Mutating a minibinder against a YtkA-like domain-containing protein

The target was a YtkA-like domain-containing protein from Paenibacillus ginsengarvi.

Target sequence: MYAVSIESPEQIKIKEVFSMTATLLNSSSNRVAIRHASKLFKFIIKDSKGKRVNVIAMADVGKVGPFGTNETLTEQYEYKLESPGQYEVSAIAVFQIGDGEHQENYELETNKLVIEVMR

Starting binder sequence: QRRFDWGGPYAEAVYRLDSDRVRVTFYENGRPTEVVEIDRDNFEREIADVTDIEAEDDGDIRRIRFPVLRYRR

Modelled complex:
Amino acid sequence: MYAVSIESPEQIKIKEVFSMTATLLNSSSNRVAIRHASKLFKFIIKDSKGKRVNVIAMADVGKVGPFGTNETLTEQYEYKLESPGQYEVSAIAVFQIGDGEHQENYELETNKLVIEVMR
Amino acid sequence: QRRFDWGGPYAEAVYRLDSDRVRVTFYENGRPTEVVEIDRDNFEREIADVTDIEAEDDGDIRRIRFPVLRYRR
Repeated sequence: MYAVSIESPEQIKIKEVFSMTATLLNSSSNRVAIRHASKLFKFIIKDSKGKRVNVIAMADVGKVGPFGTNETLTEQYEYKLESPGQYEVSAIAVFQIGDGEHQENYELETNKLVIEVMR
Repeated sequence: QRRFDWGGPYAEAVYRLDSDRVRVTFYENGRPTEVVEIDRDNFEREIADVTDIEAEDDGDIRRIRFPVLRYRR
């Protein structure tokens, strides 16, 4: 069983760089092999009309490593927003568990948060 | 040198070197699917650690092609 979450500030100022953090937890009883691209999370920022405002580049290099019981993997994402208003943020973890013919693909979306951008 | 010539999803950023805005067009199967405009500082931060890019300058216009994560298409 794998869980994902995102944390962000609730309020930020226009043109101020802020940071969001996404976390993947292995809450299973098993130590596993995890595979993902250069980034584990795809952060998504949408404006009040639901339009995505950010771009995520993903390098062609894969990463493989152990992922133990109760271990977390964390990524930070920095951004600045140009216009005031409400934005919805989330992240999607994209990874594979296992090896050989028992590799399982995962695409897990975090909770959604609202950021208020002032001024 | 890229073997696949961006057969999967990719994006192209186009901007003037004196602008703080970047136009990014997403492609799937060689066809444009979405266009966004983003802040140049955000774009440069995003691309800074990506090694799999194609960049071209034509005068004061820069074009950068880069891979994006494949979604549900």

Every gain, loss or lack of change described here, like every structure, was estimated by computation rather than measured.

1. The binder mutations p.Glu34Asp, p.Glu46Gln and p.Arg70Leu made predicted binding weaker than in the starting sequence, which remained the working design. The shorter Asp34, in strand 3, lost the salt bridge to target Arg52. In the helix, neutral Gln46 hydrogen-bonded to target Tyr77 but gave up a salt bridge to target Lys39 and a hydrogen bond to the target's Ala57 backbone. The lost charge pairs probably mattered.

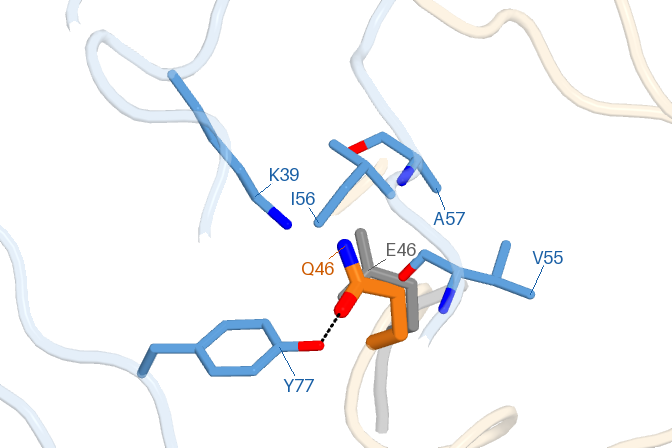
The p.Glu46Gln site, with the old side chain gray, the new one orange and target residues, including Lys39, Ala57 and Tyr77, blue. Throughout, dashed lines are the polar contacts of just the one model drawn; the text counts only contacts that most of the models share.

2. With p.Phe26Leu, p.Glu46Tyr and p.Pro67Ala, predicted affinity fell. Tyr46 kept the hydrogen bond to target Ala57 but had no charge to pair with target Lys39. The binder shifted, its backbone pairing with target Met58 passed from position 67 to Leu69, and its Phe66 left target Val55 and Ala57.

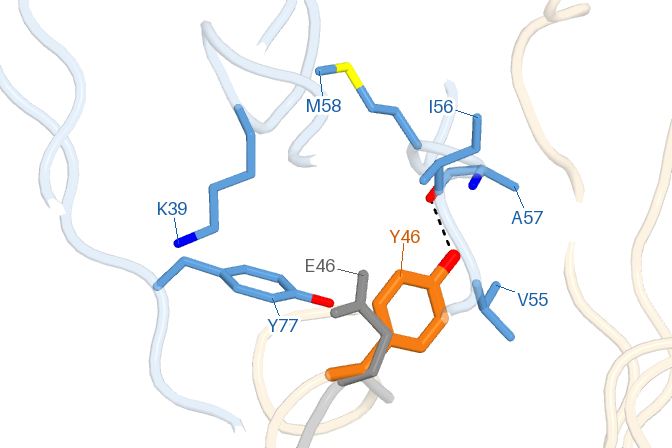
Mutation p.Glu46Tyr beside target Lys39, Val55 and Ala57.

3. Combining p.Ala55Val, p.Ile61Thr and p.Leu69Ala gave stronger predicted binding, and this candidate became the working design. In the loop after strand 5, Ala69 lost leucine's contact with target Val94 but formed a backbone-to-backbone hydrogen bond with target Ile56. Binder Tyr71 also reached target Ile56 and the backbone of target Phe43. The smaller side chain may have let the loop settle closer, although the other two mutations, which made no lasting target contact, could have contributed.

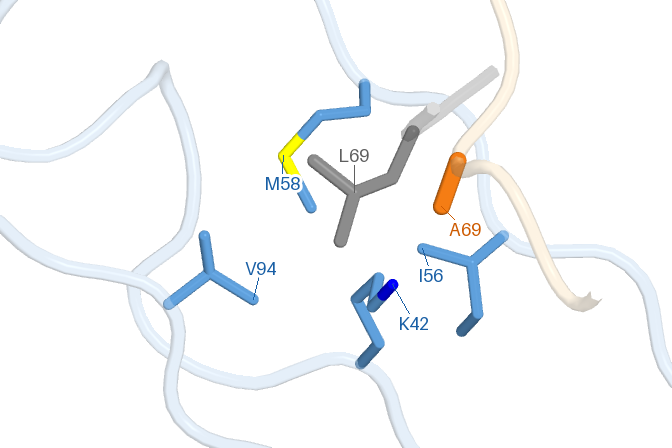
Mutation p.Leu69Ala among target Lys42, Ile56, Met58 and Val94.

4. The set p.Val36Tyr, p.Asn42Tyr and p.Arg45Asn was expected to hurt greatly. Binder Asn42 had rested against target Tyr79 and hydrogen-bonded to the target's Lys80 backbone, while binder Arg45 had paired with target Glu78. Removing these helix contacts was a plausible cause, but the candidate could not be placed reliably on the target.

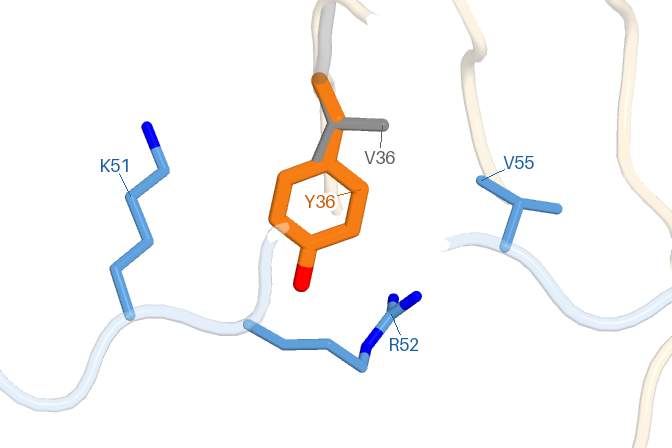
Mutation p.Val36Tyr, laid onto the earlier design's pose, near target Lys51, Arg52 and Val55.

5. Predicted binding was weaker after p.Glu46Tyr, p.Val50Phe and p.Phe66Trp. All three aromatic residues found partners: Tyr46 lay against target Lys39, Ile56 and Tyr77, and Phe50 and Trp66 covered target Ala57 to Ala59. However, the binder moved and lost its salt bridges to target Lys39 and Arg52, for which the added packing apparently did not compensate.

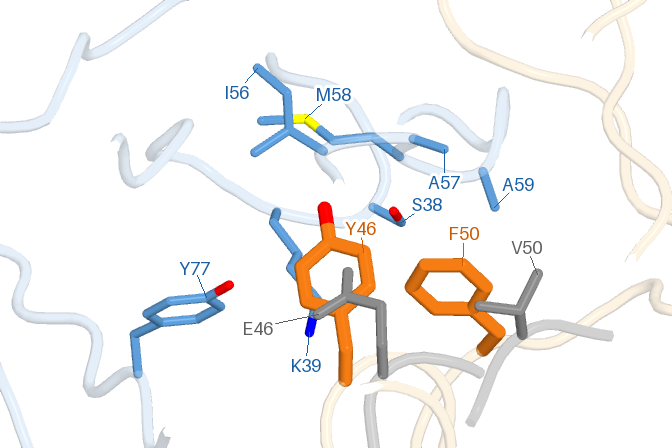
Mutations p.Glu46Tyr and p.Val50Phe with target Lys39, Ile56, Met58, Ala59 and Tyr77.

6. Introducing p.Val24Thr and p.Asn42Gly lowered predicted affinity sharply. Binder Val24 had only grazed target Val55, whereas Asn42 had engaged target Tyr79 and Lys80. Glycine removed that side chain and may also have destabilized the helix, but no dependable binding arrangement emerged to support either explanation.

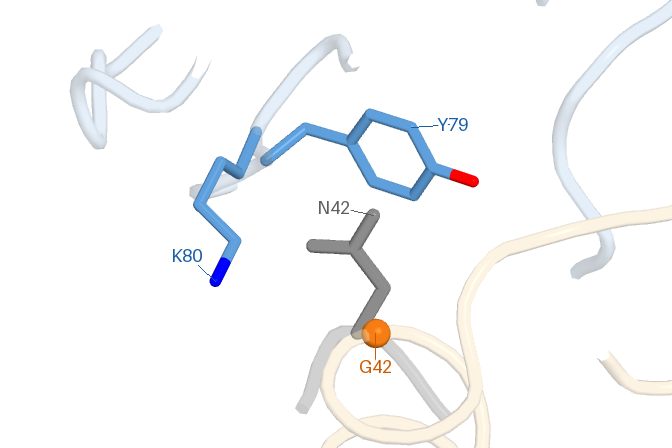
Mutation p.Asn42Gly beside target Tyr79 and Lys80.

7. The pair p.Val24Ile and p.Ala69Arg was expected to hurt. Ile24 packed against target Val55, but Arg69 lost the backbone bond with target Ile56, and binder Tyr71 lost its bond to target Phe43. This resembled the earlier arrangement with leucine, suggesting that a large residue at 69 kept the loop from seating closely.

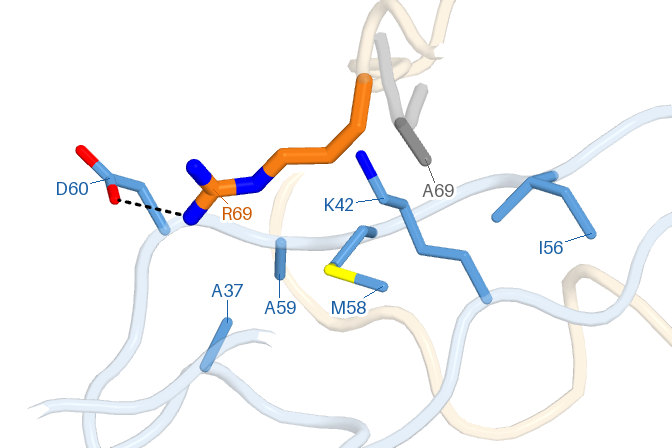
Mutation p.Ala69Arg near target Lys42, Ile56 and Met58.

8. A candidate carrying p.Glu46Tyr, p.Phe66Val and p.Val68Arg had weaker predicted binding. In a shifted pose, Tyr46 hydrogen-bonded to target Val55 and Tyr79, and Arg68 paired backbones with target Ala59. The likely costs were the salt bridges to target Lys39 and Arg52 and the hydrophobic cover that binder positions 26, 38 and 66 had given target Val55.

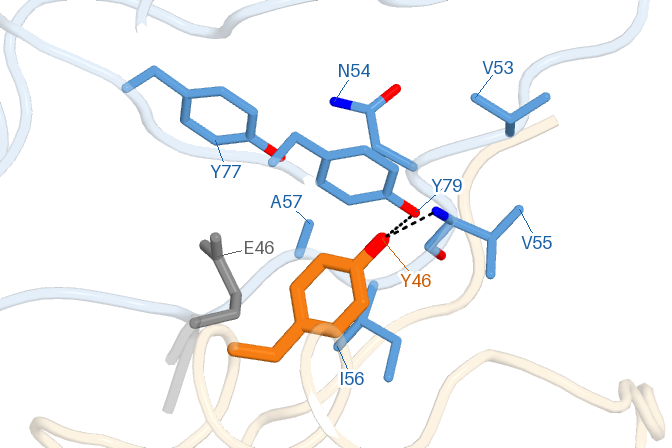
Mutation p.Glu46Tyr with target Asn54, Val55, Ile56 and Tyr79.

9. Predicted affinity fell with p.Asp41Leu, p.Ala69Glu and p.Tyr71Thr. Leu41 could not keep the helix's salt bridge to target Lys80. Glu69 gained one to target Lys42 but lost the backbone bond with target Ile56. Thr71 hydrogen-bonded to target Arg52 without replacing the aromatic ring's packing against target Ile44 and Ile56, and the binder changed position.

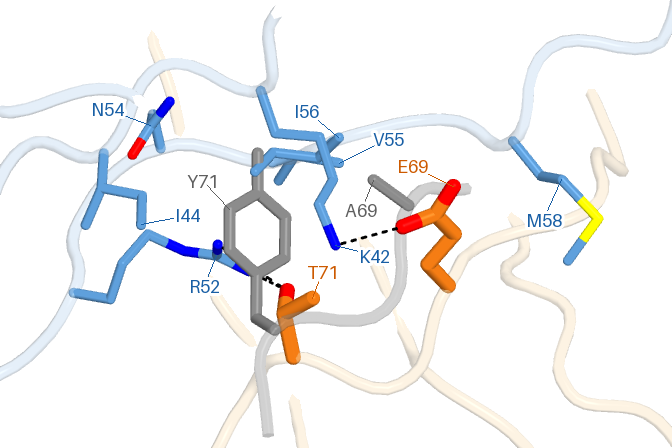
Mutations p.Tyr71Thr and p.Ala69Glu among target Lys42, Ile44, Arg52 and Ile56.

10. Together, p.Val36Ala, p.Glu46Gln and p.Tyr71Arg weakened predicted binding. Ala36 made no stable target contact, and Gln46 again traded the salt bridge with target Lys39 for a hydrogen bond to target Tyr77. Arg71 lost tyrosine's packing and hydrogen bonds and brought a positive charge near target Arg52, where repulsion was likely.

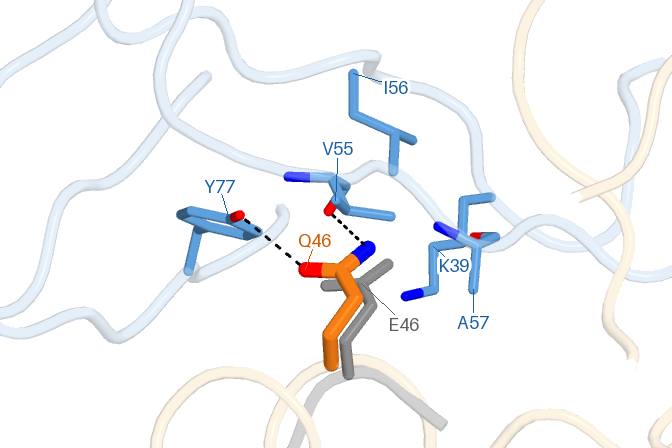
Mutation p.Glu46Gln near target Lys39, Val55 and Tyr77.

11. With p.Val35Tyr and p.Val36Leu, predicted affinity rose, and both strand 3 mutations entered the working design. Tyr35 had no persistent target contact, Leu36 only brushed target Arg52, Val53 and Asn54, and binder Ile38 lost its packing against target Val55. The contacts did not explain the gain.

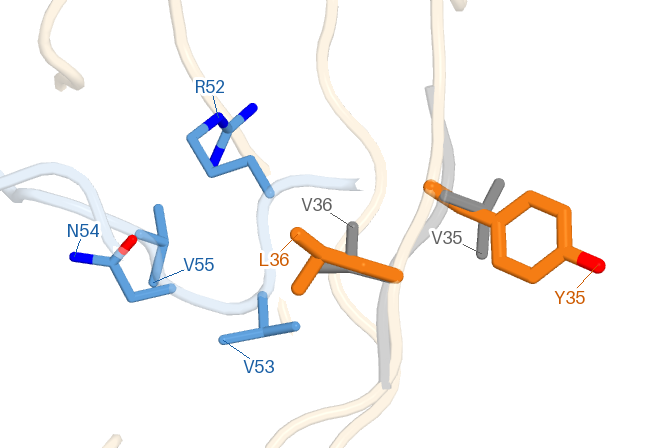
Mutations p.Val36Leu and p.Val35Tyr alongside target Arg52 to Val55.

12. Predicted binding became much weaker with p.Glu46Ala and p.Arg73Tyr. Ala46 was too short to do more than skim the site that glutamate had occupied, losing the salt bridge to target Lys39 and the hydrogen bond to target Ala57. Binder Asp49 took over the salt bridge and the terminal Tyr73 reached target Ile92 and Glu107, but these contacts seemed poor substitutes.

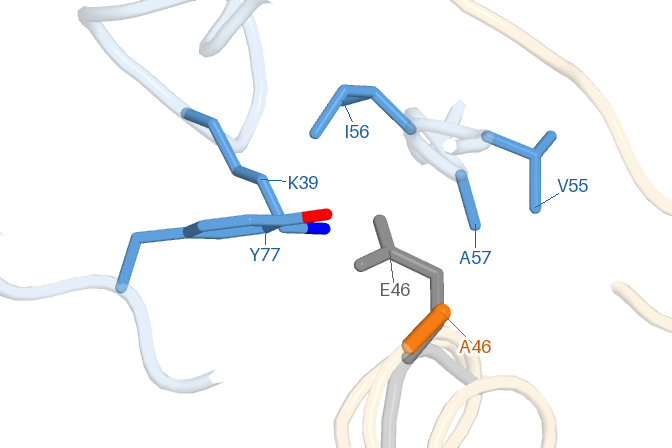
Mutation p.Glu46Ala beside target Lys39, Val55, Ile56 and Ala57.

13. The mutations p.Leu36Glu, p.Pro67Leu and p.Tyr71Arg produced a large fall in predicted affinity. Glu36 formed a salt bridge with target Lys51, and Leu67 preserved the backbone pairing with target Met58. Arg71 was the likeliest liability, since it again faced target Arg52 with a like charge and abandoned target Ile44 and Ile56, though its effect was not isolated.

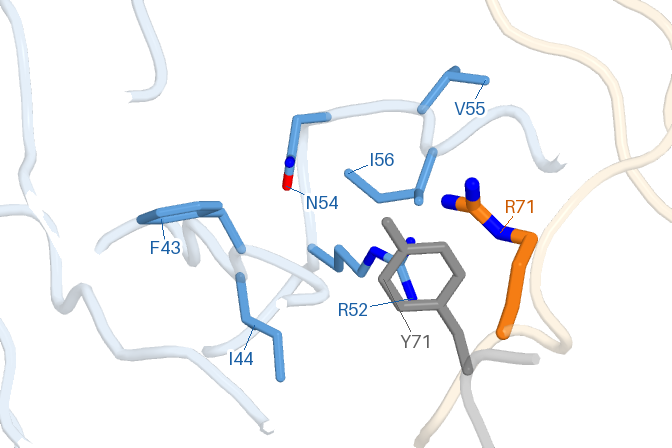
Mutation p.Tyr71Arg among target Ile44, Arg52 and Ile56.

14. Pairing p.Glu46Ala with p.Ala69Leu was expected to hurt severely. Ala46 once more lost glutamate's polar contacts, with binder Asp49 pairing with target Lys39 instead. The restored Leu69 packed only against target Met58 and lacked the backbone bond with target Ile56, so both the helix and the loop gave up contacts.

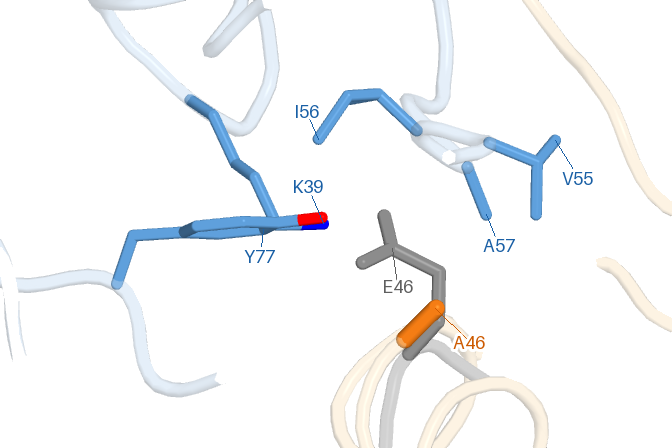
Mutation p.Glu46Ala with target Lys39, Ile56, Ala57 and Tyr77.

15. After p.Arg2Tyr and p.Phe26Tyr, predicted binding was essentially unchanged, and neither was kept. Binder position 2 had no regular target partner in either form. In strand 2, Tyr26 retained the ring's contact with target Val55 and added a hydrogen bond to target Arg52, perhaps worth little because such bonds compete with water.

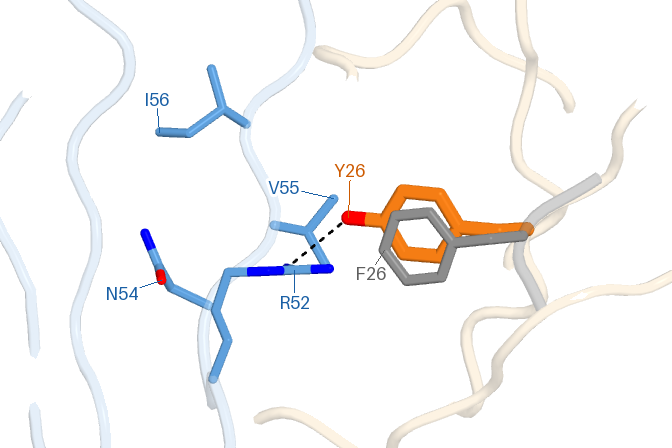
Mutation p.Phe26Tyr near target Arg52 and Val55.

16. The combination of p.Phe26Val and p.Pro67Leu was expected to help, and it became the working design. Leu67, in strand 5, kept the backbone pairing with target Met58 and packed against target Asp60. Val26 scarcely reached target Val55, but strand 3 gained contacts: binder Tyr35, Leu36 and Ile38 met target Lys51, Asn54 and Val55, respectively. Removing the ring may have made room for that strand, although neither mutation was tested alone.

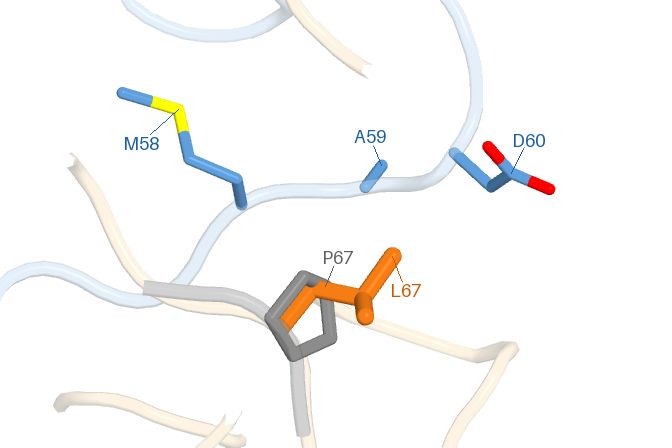
Mutation p.Pro67Leu alongside target Met58, Ala59 and Asp60.

17. Predicted affinity held about level with p.Arg2Gly and p.Phe4Trp, so the working design was retained. Gly2, like arginine before it, had no lasting target contact, and Trp4 lost phenylalanine's packing against target Asp60. A salt bridge from binder Arg73 to target Glu107 also disappeared, suggesting that these contacts near the chain ends contributed little.

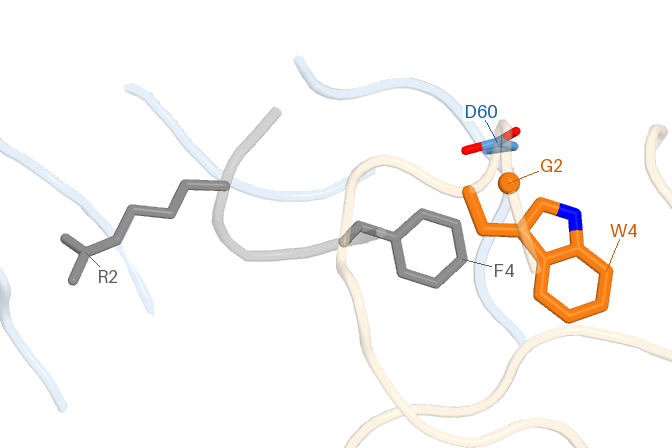
Mutations p.Phe4Trp and p.Arg2Gly with target Asp60, the old binder laid onto the new pose.

The best design overall was candidate 16, whose predicted binding was far stronger than that of the starting binder and whose interface was modelled with confidence. It carried p.Phe26Val, p.Val35Tyr, p.Val36Leu, p.Ala55Val, p.Ile61Thr, p.Pro67Leu and p.Leu69Ala.

Final binder sequence: QRRFDWGGPYAEAVYRLDSDRVRVTVYENGRPTEYLEIDRDNFEREIADVTDIEVEDDGDTRRIRFLVARYRR

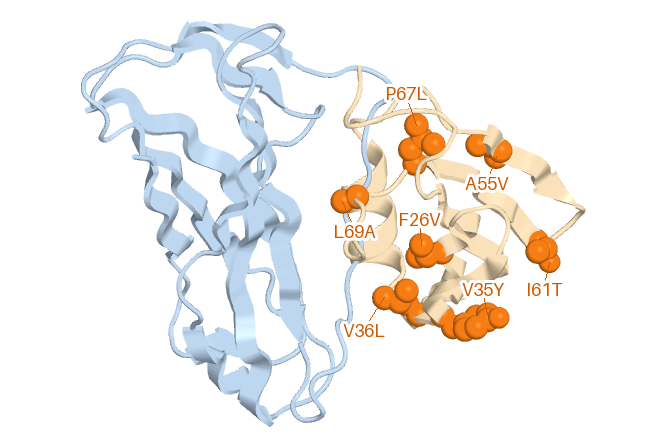
The final complex, with the target pale blue, the binder pale orange and side chains that differ from the start as orange spheres.

The predictions favored a binder that covered the target's hydrophobic stretch from Val55 to Met58 and hydrogen-bonded to its backbone. Binder Leu36, Ile38, Val50 and Phe66 supplied nonpolar packing, while Leu67 and Ala69 paired backbones with target Met58 and Ile56. A small residue appeared best at binder position 69, since leucine, arginine and glutamate all lacked the bond to target Ile56. At binder position 71, tyrosine offered both a ring to lie against target Ile44 and Arg52 and a hydrogen bond to the target backbone.

Around this center, the predictions favored complementary charges, with binder Glu46 facing target Lys39, Glu34 facing target Arg52, Asp39 and Asp41 facing target Lys80, and Arg45 facing target Glu78. Binder Asn42 added a hydrogen bond to the target's Lys80 backbone. Every candidate that replaced binder Glu46, Asn42 or Tyr71 had weaker predicted binding, although other mutations always accompanied those changes. The predictions therefore argued against a neutral residue at binder position 46, glycine or tyrosine at 42, bulk at 69, and a short or positively charged side chain at 71.